Antibody design against an M67 family peptidase

The starting design is an antibody Fv set against a helix, a strand and a loop of an M67 family peptidase from Chloroflexota. All structures and binding outcomes here are computed, and none is measured.

Target: MRCLGCSDLDAMSVVFRLRKKHWQQMRADAAHKAPEEACGLVAGLEGTSTKVYAVENSLHSPVKFRMDAQQQVDAFLKIEKKGWELAAIYHSHPNGPETPSITDIAEAAYPDVIHLIWSGLNGEWQCRGFIIRQGAFVEIGLEVLDQE

Starting design: VH: EVQLQQSGPELVQPGASVKISCKTSGYIFHSGRMHWVKQSHGKSLEWIGGILPMIGYESYKQSFKDKATLTVDKSSSTAYMELNSLTSEDSAVYYCATNRYGYWGQGTLVTVSA VL: DILLTQSPAILSVSPGERVSFSCRASQSVDDDLHWFQQRINGSPRLLIEYPSTLASGIPSRFSGSGSGTDFTLTINSVESEDIADYYCQQSGGDVLTFGSGTKLEIK

This is the structural model for those sequences.
């Protein structure tokens, strides 16, 4: 007998809801920062995005990212003050892969946070969501909401 | 269900140090700041400080900057507070709380014997 | 640090009465003011997030109002389970602070 609660909570049923304007903000940031990796924080409440905080990639690298420390602190404090919480982090892979890279998996320090990965193959951007744990990842569902 | 389970009561001598743990479950540990609050018996609540587990950013009330040290163990989703150079004025119940204070630990009684 | 002054220190009321708790900040905290309940031997519990938003699971007899420097928590009709200490807390400055507290007693 499996633990139904454990299975259901960790399962493929996880869906993160992105308001369209937040999805568009991340895409625009990824496109603007290319060929360097863009990154940032996504605030949310009850599984739905509330605001996007684009953050400087202090490495200025096309294959790695490190969010600027002070901008991270500033974003977290703003999120806290609004009564929101961190729902996801995002970064971009301008030239792929569409899934977490070996580096993303090896350096994942946030096992319970959703990772949004923007891939920009041939200038066409797409976003996929993942949870990264212990050298592996599981894809989650993303739902883009049309309401403003 | 979110739970914050703190370590048990501590009876310590003046001048010693104590480290209190706060293990979280059912909570996204990296979603915001973990907070620590002091309450001396029969007294008001006093914010000690908070820590952002994702980036290790620590913030303290000025009066606690030389008294408390906040750390985390990301792999176990556990926050810690170490209190040093204990005096009788440090005898209190200490709470951990989540971002936005929606969930609180059960409290840890620290008694500094004369 | 932003000081939060709660008055009175003790409220003594009969069951069913309407009661109000006052919290004044030494400087404006905009809407970054919250209310907590703590029963004897219990951990604090969030009652009202921001001046007027009831936290999950809190009975509708609780309400809050105010902005800037003057805030009020109200219990419409006090029940025996409401015997507790009540604290306001601000999150508008760099350092978070709690008020001195008001003890609610039932006659």
């Amino acid at each position: 007998m499996r633990c139904l609660g454990c299975s259901d909570l960790d399962a493929m049923s996880v869906v993160f809801r992105l308001r369209k304007k937040h999805w568009q903000q991340m895409r625009a940031d990824a496109a603007h920062k290319a060929p360097e990796e863009a990154c940032g924080l996504v605030a949310g409440l009850e599984g739905t995005s509330t605001k996007v905080y684009a953050v400087e990639n202090s490495l200025h690298s096309p294959v790695k990212f490190r969010m600027d420390a002070q901008q991270q602190v500033d974003a977290f404090l703003k999120i806290e003050k609004k009564g929101w919480e961190l729902a996801a982090i995002y970064h971009s892979h301008p030239n792929g892969p569409e899934t977490p890279s070996i580096t993303d998996i090896a350096e994942a320090a946030y096992p319970d946070v959703i990772h949004l990965i923007w891939s920009g193959l041939n200038g066409e951007w797409q976003c996929r969501g993942f949870i990264i744990r212990q050298g592996a990842f599981v894809e989650i569902g993303l739902e883009v909401l049309d309401q403003e | 269900e979110v739970q914050l389970q703190q370590s048990g009561p501590e009876l310590v001598q003046p001048g010693a140090s104590v480290k209190i743990s706060c293990k979280t479950s059912g909570y996204i540990f990296h979603s915001g700041r973990m907070h620590w609050v002091k309450q001396s018996h029969g007294k008001s609540l006093e914010w000690i400080g908070g820590i952002l587990p994702m980036i290790g950013y620590e913030s303290y009330k000025q009066s606690f900057k030389d008294k408390a040290t906040l750390t985390v163990d990301k792999s176990s989703s556990t926050a810690y507070m170490e209190l040093n150079s204990l005096t009788s004025e440090d005898s209190a119940v200490y709470y951990c709380a989540t971002n936005r204070y929606g969930y609180w630990g059960q409290g840890t009684l620290v008694t500094v014997s004369a | 640090d932003i000081l939060l002054t709660q008055s009175p220190a003790i409220l003594s009321v009969s069951p069913g009465e309407r009661v109000s708790f006052s919290c004044r900040a030494s400087q404006s905290v905009d809407d970054d003011l919250h209310w907590f309940q703590q029963r004897i031997n219990g951990s604090p519990r969030l009652l009202i997030e921001y001046p007027s938003t009831l936290a999950s699971g809190i009975p509708s007899r609780f309400s809050g109002s105010g902005s800037g420097t003057d805030f009020t928590l109200t219990i419409n009709s006090v029940e025996s389970e409401d015997i507790a200490d009540y604290y306001c807390q601000q999150s508008g400055g760099d350092v978070l602070t709690f008020g001195s507290g008001t003890k609610l007693e039932i006659k």

Numbering is sequential along each chain. Binder residues carry VH or VL, and all others are the target's.

VH CDR-H2 covers the helix around Val73 and Phe76. Further along it, VH Arg33 and VH His35 bond to Glu80, VL Asp32 pairs with Lys81, and VL Tyr50 bonds to the backbone at the helix end. VH CDR-H1 spans Leu86 in the strand and the loop from Ala109 to Val113.

1. Problem: VH Arg33 forms a salt bridge with Glu80, VH Tyr57 rests on Val73, and VL Asp32 pairs with Lys81. What follows from VH Arg33Tyr/Tyr57Met with VL Asp32Leu? Solution: The variant is predicted to impair binding greatly and has no reliable placement. Removing both charge pairs is a plausible cause, though no swap is tested alone.

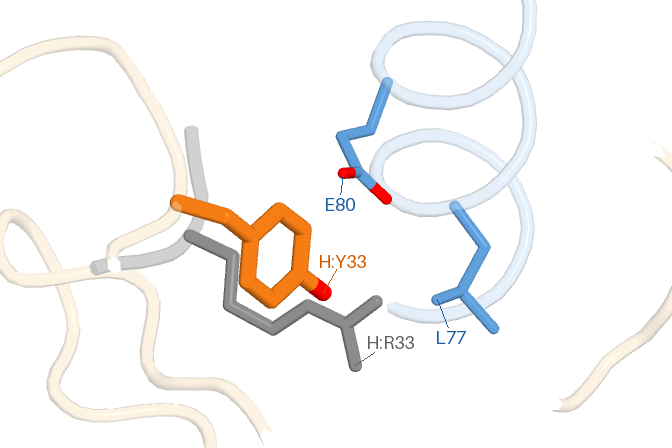
VH Arg33Tyr near target Leu77 and Glu80, with the old side chain gray, the new one orange and target residues blue. Each close-up shows one of several predicted models, with close polar atoms joined by dashes; the text goes by what most predictions agree on, which may be fewer bonds.

2. Problem: VH Ile28 lies against Asp112, VH Arg33 pairs with Glu80, and VH Asn99 grazes Glu80, Trp84 and Glu85. How does VH Ile28Leu/Arg33Thr/Asn99His fare? Solution: It is predicted to impair binding severely, leaving the docking uncertain. Threonine, short and neutral, probably cannot replace arginine at Glu80, but the other swaps may contribute.

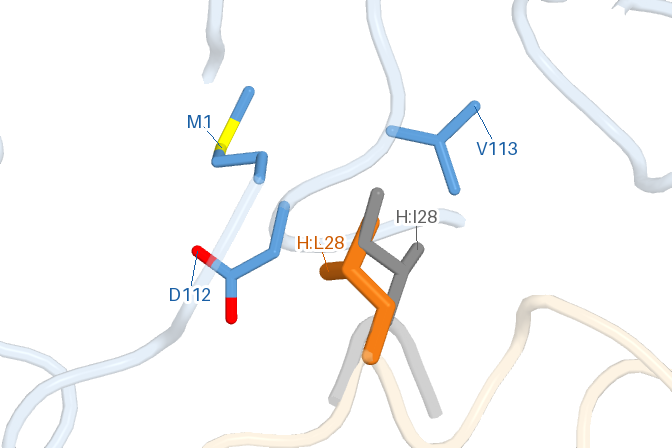
VH Ile28Leu near target Asp112 and Val113.

3. Problem: VH Ser31 bonds backbone to backbone with Leu86, VH Ile55 covers Gln72 and Val73, and VL Ser91 has no lasting contact. What about VH Ser31Asp/Ile55Pro with VL Ser91Asp? Solution: This too is predicted to impair binding greatly, with no trustworthy pose. Aspartate near Glu85 could be repelled, and proline could distort CDR-H2.

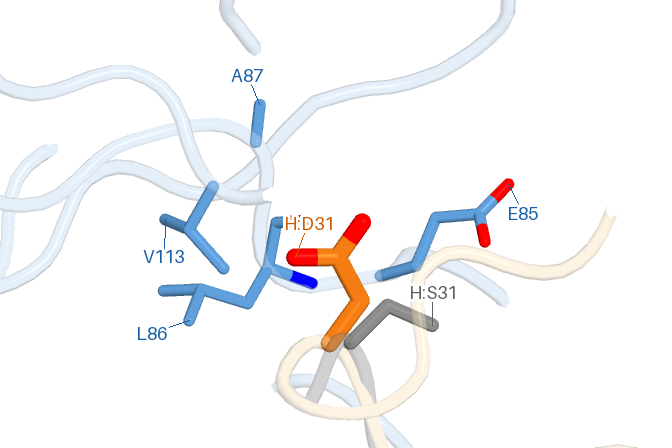
VH Ser31Asp, overlaid on the earlier pose, near target Glu85 and Leu86.

4. Problem: VH Ile28 touches Asp112, VH Tyr57 touches Val73, and VH Arg100 lies on Gly83 and bonds to its backbone. What does VH Ile28Leu/Tyr57Glu/Arg100Ile do? Solution: The swaps are predicted to impair binding sharply, and no dependable complex emerges. Glutamate may suit the nonpolar Val73 poorly, and isoleucine's side chain cannot hydrogen-bond.

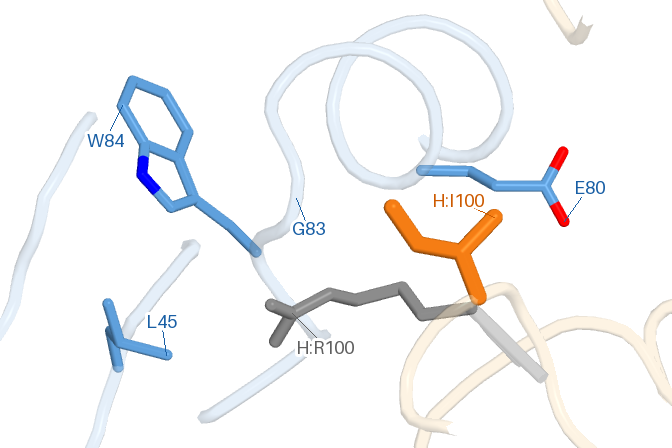
VH Arg100Ile, overlaid on the earlier pose, near target Gly83 and Trp84.

5. Problem: VH Ser31 meets Leu86 through its backbone. What is the effect of VH Ser31Lys? Solution: Predicted binding is essentially unchanged, so the starting design stays. Lysine keeps the backbone bond and adds a salt bridge to Glu85, while VH His35 loses its bond to Glu80. Gain and loss may cancel.

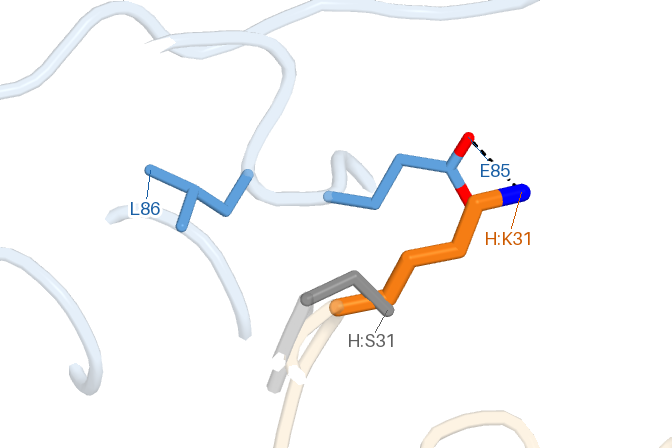
VH Ser31Lys near target Glu85 and Leu86.

6. Problem: VH Arg100 contacts Gly83, just past the helix. How does VH Arg100Gln compare? Solution: It is predicted to improve binding and becomes the best design so far. Glutamine still lies on Gly83, VH Arg33 gains contact with Leu77, and VH Ile55 reaches Phe76, although VH Ser31 loses its bond to Leu86. A shorter, neutral side chain may settle more easily near Lys81 and Lys82.

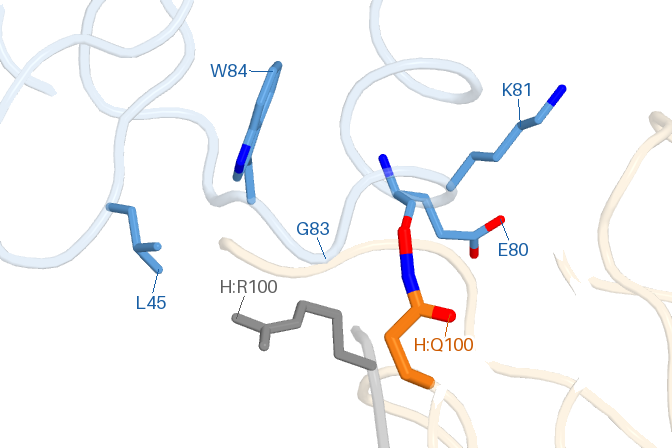
VH Arg100Gln near target Glu80, Lys81 and Gly83.

7. Problem: VH His30 now only brushes Leu86, VH Leu52 sits on Phe76, and VL Asp32 pairs with Lys81. What comes of VH His30Thr/Leu52Phe with VL Asp32Tyr? Solution: The set is predicted to improve binding and is carried forward. Threonine meets Tyr110 and Val113, phenylalanine spans Phe76 and Leu77, and tyrosine lies along Lys81 without a salt bridge. VH Ser31 regains its bond to Leu86. Broader nonpolar contact probably outweighs the lost charge pair.

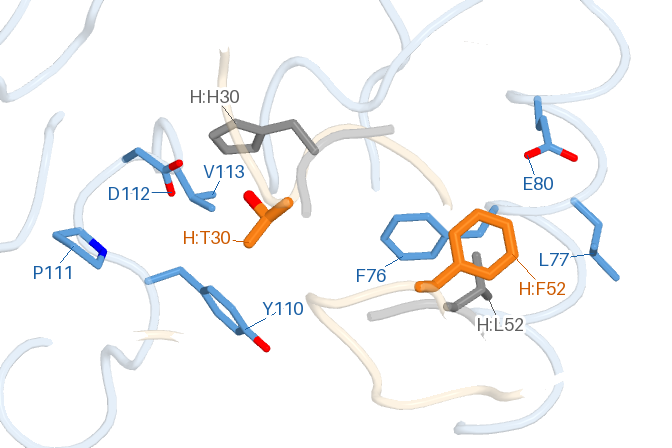
VH His30Thr/Leu52Phe near target Phe76, Leu77, Tyr110 and Val113.

8. Problem: VH Asn99 skims Glu85, VL Gly92 bonds to Lys81 through its own backbone, and VL Leu96 makes no steady contact. How does VH Asn99Arg with VL Gly92His/Leu96Trp fare? Solution: These swaps are predicted to improve binding and join the best design so far. Arginine pairs with Glu85, histidine keeps the backbone bond, and tryptophan leans on Glu80. VH Thr30 also gains a bond to the Pro111 backbone. The new charge pair and added packing may both help.

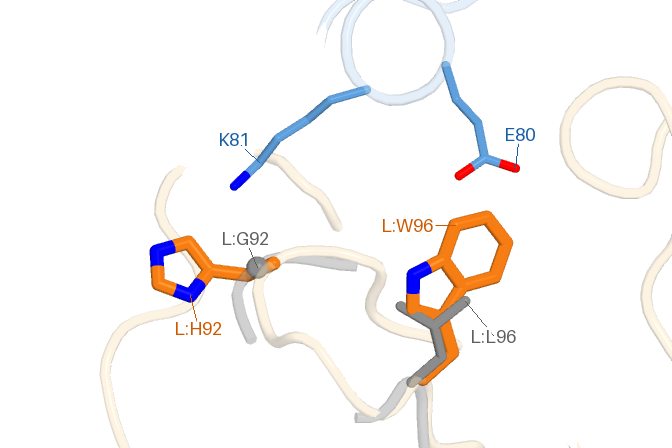
VL Gly92His/Leu96Trp near target Glu80 and Lys81.

9. Problem: VH Ile55 covers Gln72, Val73 and Phe76, VH Gln100 touches Gly83 and bonds to the Glu80 backbone, and VL Tyr32 flanks Lys81. What about VH Ile55Asp/Gln100Pro with VL Tyr32Gln? Solution: The variant is predicted to impair binding greatly. Aspartate retains only Phe76, proline gives up the Glu80 bond, and VH Arg99 loses Glu85. A new bond from VL Gln32 to the Lys81 backbone apparently cannot compensate.

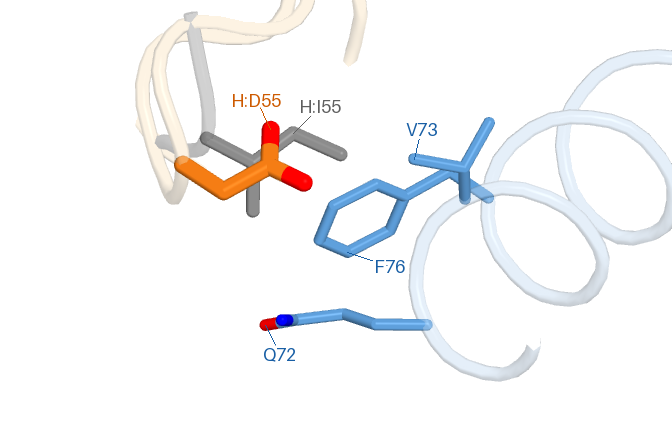
VH Ile55Asp near target Gln72, Val73 and Phe76.

10. Problem: VH Phe52 spans Phe76 and Leu77. What happens on reverting it with VH Phe52Leu? Solution: The reversal is predicted to impair binding. Leucine holds Phe76 but misses Leu77. This lone swap suggests that the ring's wider reach matters.

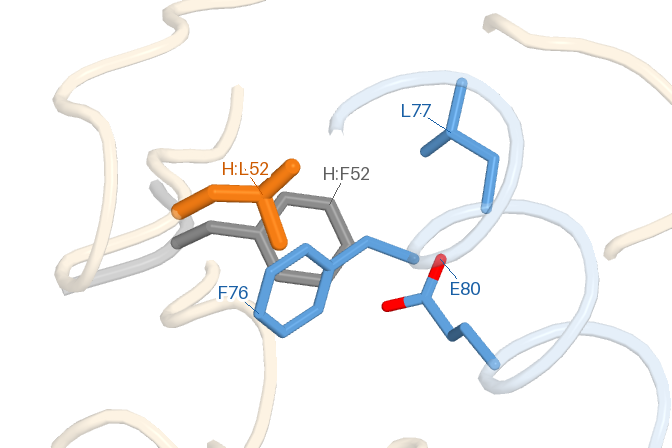
VH Phe52Leu near target Phe76 and Leu77.

11. Problem: VH Met54 nestles among Phe76, Tyr110 and Val113. What does VH Met54Trp bring? Solution: It is predicted to impair binding. Tryptophan adds Leu86, Ile89 and a hydrogen bond to Gln72, yet VH Thr30 loses its bond to Pro111. The rigid ring may displace neighbours that flexible methionine accommodates.

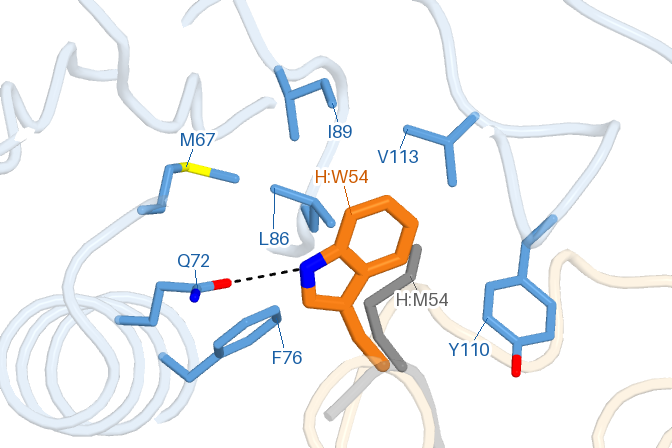
VH Met54Trp among target Gln72, Phe76, Leu86, Ile89, Tyr110 and Val113.

12. Problem: VH Tyr27 has no stable contact, VH Phe52 covers Phe76 and Leu77, and VL Tyr50 bonds to the backbone of Lys81, Lys82 and Gly83. How does VH Tyr27Trp/Phe52Val with VL Tyr50Leu compare? Solution: The combination is predicted to impair binding. The pose shifts, tryptophan scarcely reaches Glu85, valine misses Leu77, and leucine loses steady contact. Without tyrosine's hydroxyl, the helix end probably lacks a bonding partner, though the smaller VH residue 52 may also matter.

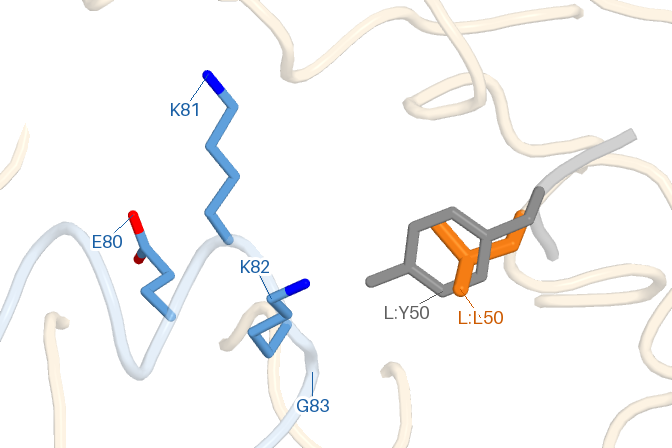
VL Tyr50Leu near target Lys81, Lys82 and Gly83.

13. Problem: VH Phe52 and VH Met54 share Phe76, and VH Tyr57 rests on Val73. What follows from VH Phe52Tyr/Met54Phe/Tyr57Arg? Solution: The trio is predicted to impair binding severely. Tyrosine trades Leu77 for a bond to Glu80, phenylalanine gains Met67, Leu86 and Ile89 but drops Val113, and arginine stays on Val73. The VH Thr30 bond to Pro111 disappears. Extra bulk and polarity may suit this greasy patch poorly.

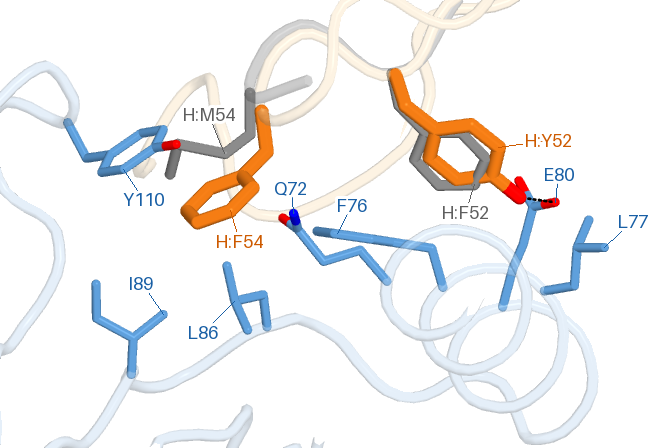
VH Phe52Tyr/Met54Phe near target Phe76, Leu77, Glu80 and Tyr110.

14. Problem: VH Ile55 lies across Gln72, Val73 and Phe76. What is the effect of VH Ile55Tyr? Solution: Alone, it is predicted to impair binding greatly. Tyrosine reaches Met67 and Tyr110 and bonds to Gln72, but leaves Val73, while VH Thr30 loses its Pro111 bond. Compact isoleucine may fit the helix better, although the contacts do not explain so large a drop.

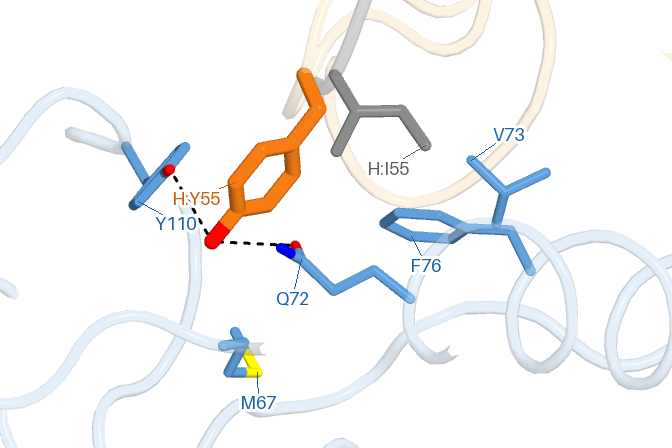
VH Ile55Tyr near target Met67, Gln72, Val73, Phe76 and Tyr110.

15. Problem: VH Arg33 pairs with Glu80, VL Tyr32 lies along Lys81, and VL Ser91 just grazes that lysine. How does VH Arg33Pro with VL Tyr32Ser/Ser91Asp fare? Solution: This variant is predicted to impair binding drastically and cannot be placed with confidence. Losing the Glu80 salt bridge is again a likely contributor, along with removing the ring beside Lys81.

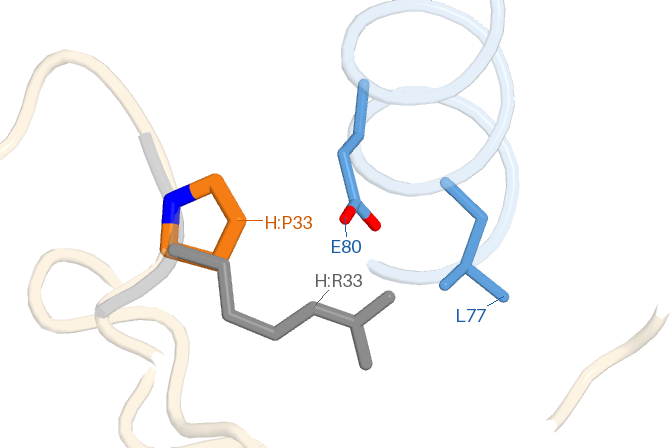
VH Arg33Pro near target Leu77 and Glu80.

16. Problem: VH Gly26 has no lasting contact, VL Tyr50 bonds to the backbone from Lys81 to Gly83, and VL Ser91 brushes Lys81. What comes of VH Gly26Ser with VL Tyr50Lys/Ser91Arg? Solution: The swaps are predicted to impair binding. Serine bonds to Asp112, but VH Ile28 and VH Thr30 lose their hold on Asp112 and Pro111. Lysine bonds only to Lys82, and arginine still hardly touches Lys81. Added positive charge may be unwelcome beside these lysines.

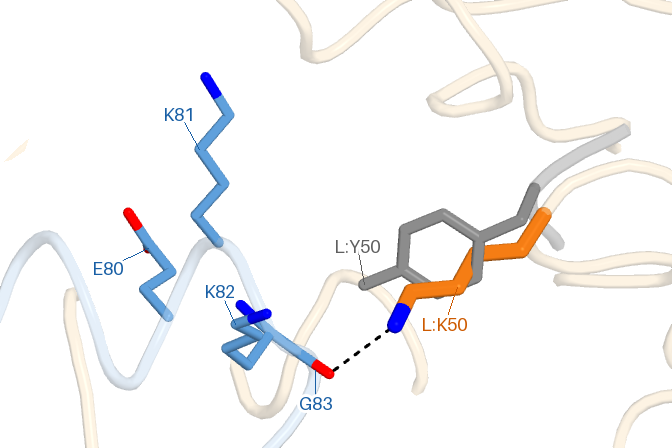
VL Tyr50Lys near target Lys81, Lys82 and Gly83.

The best design overall is variant 8, carrying VH His30Thr/Leu52Phe/Asn99Arg/Arg100Gln and VL Asp32Tyr/Gly92His/Leu96Trp. It is predicted to bind far better than the start, with a confidently modelled interface.

Final design: VH: EVQLQQSGPELVQPGASVKISCKTSGYIFTSGRMHWVKQSHGKSLEWIGGIFPMIGYESYKQSFKDKATLTVDKSSSTAYMELNSLTSEDSAVYYCATRQYGYWGQGTLVTVSA VL: DILLTQSPAILSVSPGERVSFSCRASQSVDDYLHWFQQRINGSPRLLIEYPSTLASGIPSRFSGSGSGTDFTLTINSVESEDIADYYCQQSHGDVWTFGSGTKLEIK

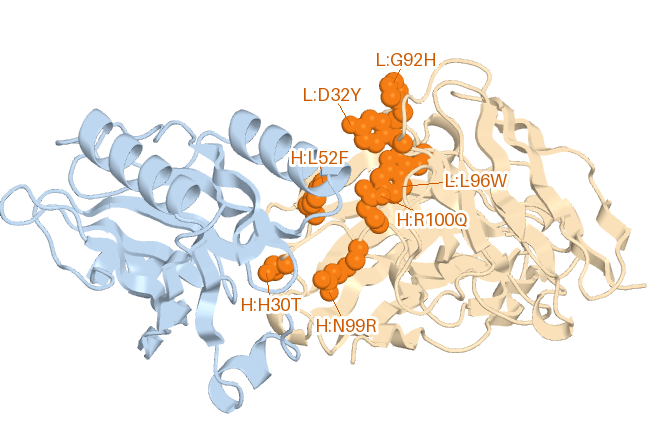
The whole final complex, with the target pale blue, the binder pale orange and side chains that differ from the start as orange spheres.

On the helix face from Gln72 to Leu77, the predictions favor closely fitted nonpolar side chains: phenylalanine at VH 52, flexible methionine at VH 54 and compact isoleucine at VH 55. Single swaps support each choice. VH Tyr57 completes the patch at Val73.

Around Glu80 and Glu85, the predictions favor VH Arg33 and VH Arg99 as charge partners, with VH His35 and VL Trp96 alongside, though none is tested alone. At the helix end they favor neutral glutamine at VH 100, VL Tyr50 for the backbone and VL Tyr32 against Lys81. VH Ser31 holds Leu86 through its backbone, while VH Ile28 and VH Thr30 hold the loop at Asp112 and Pro111.

The predictions argue against large rings at VH 54 or 55, even when they add contacts, and against a smaller residue at VH 52. Replacing VH Arg33 or VL Tyr50 also looks risky, as every variant doing so is predicted to impair binding, albeit alongside other swaps.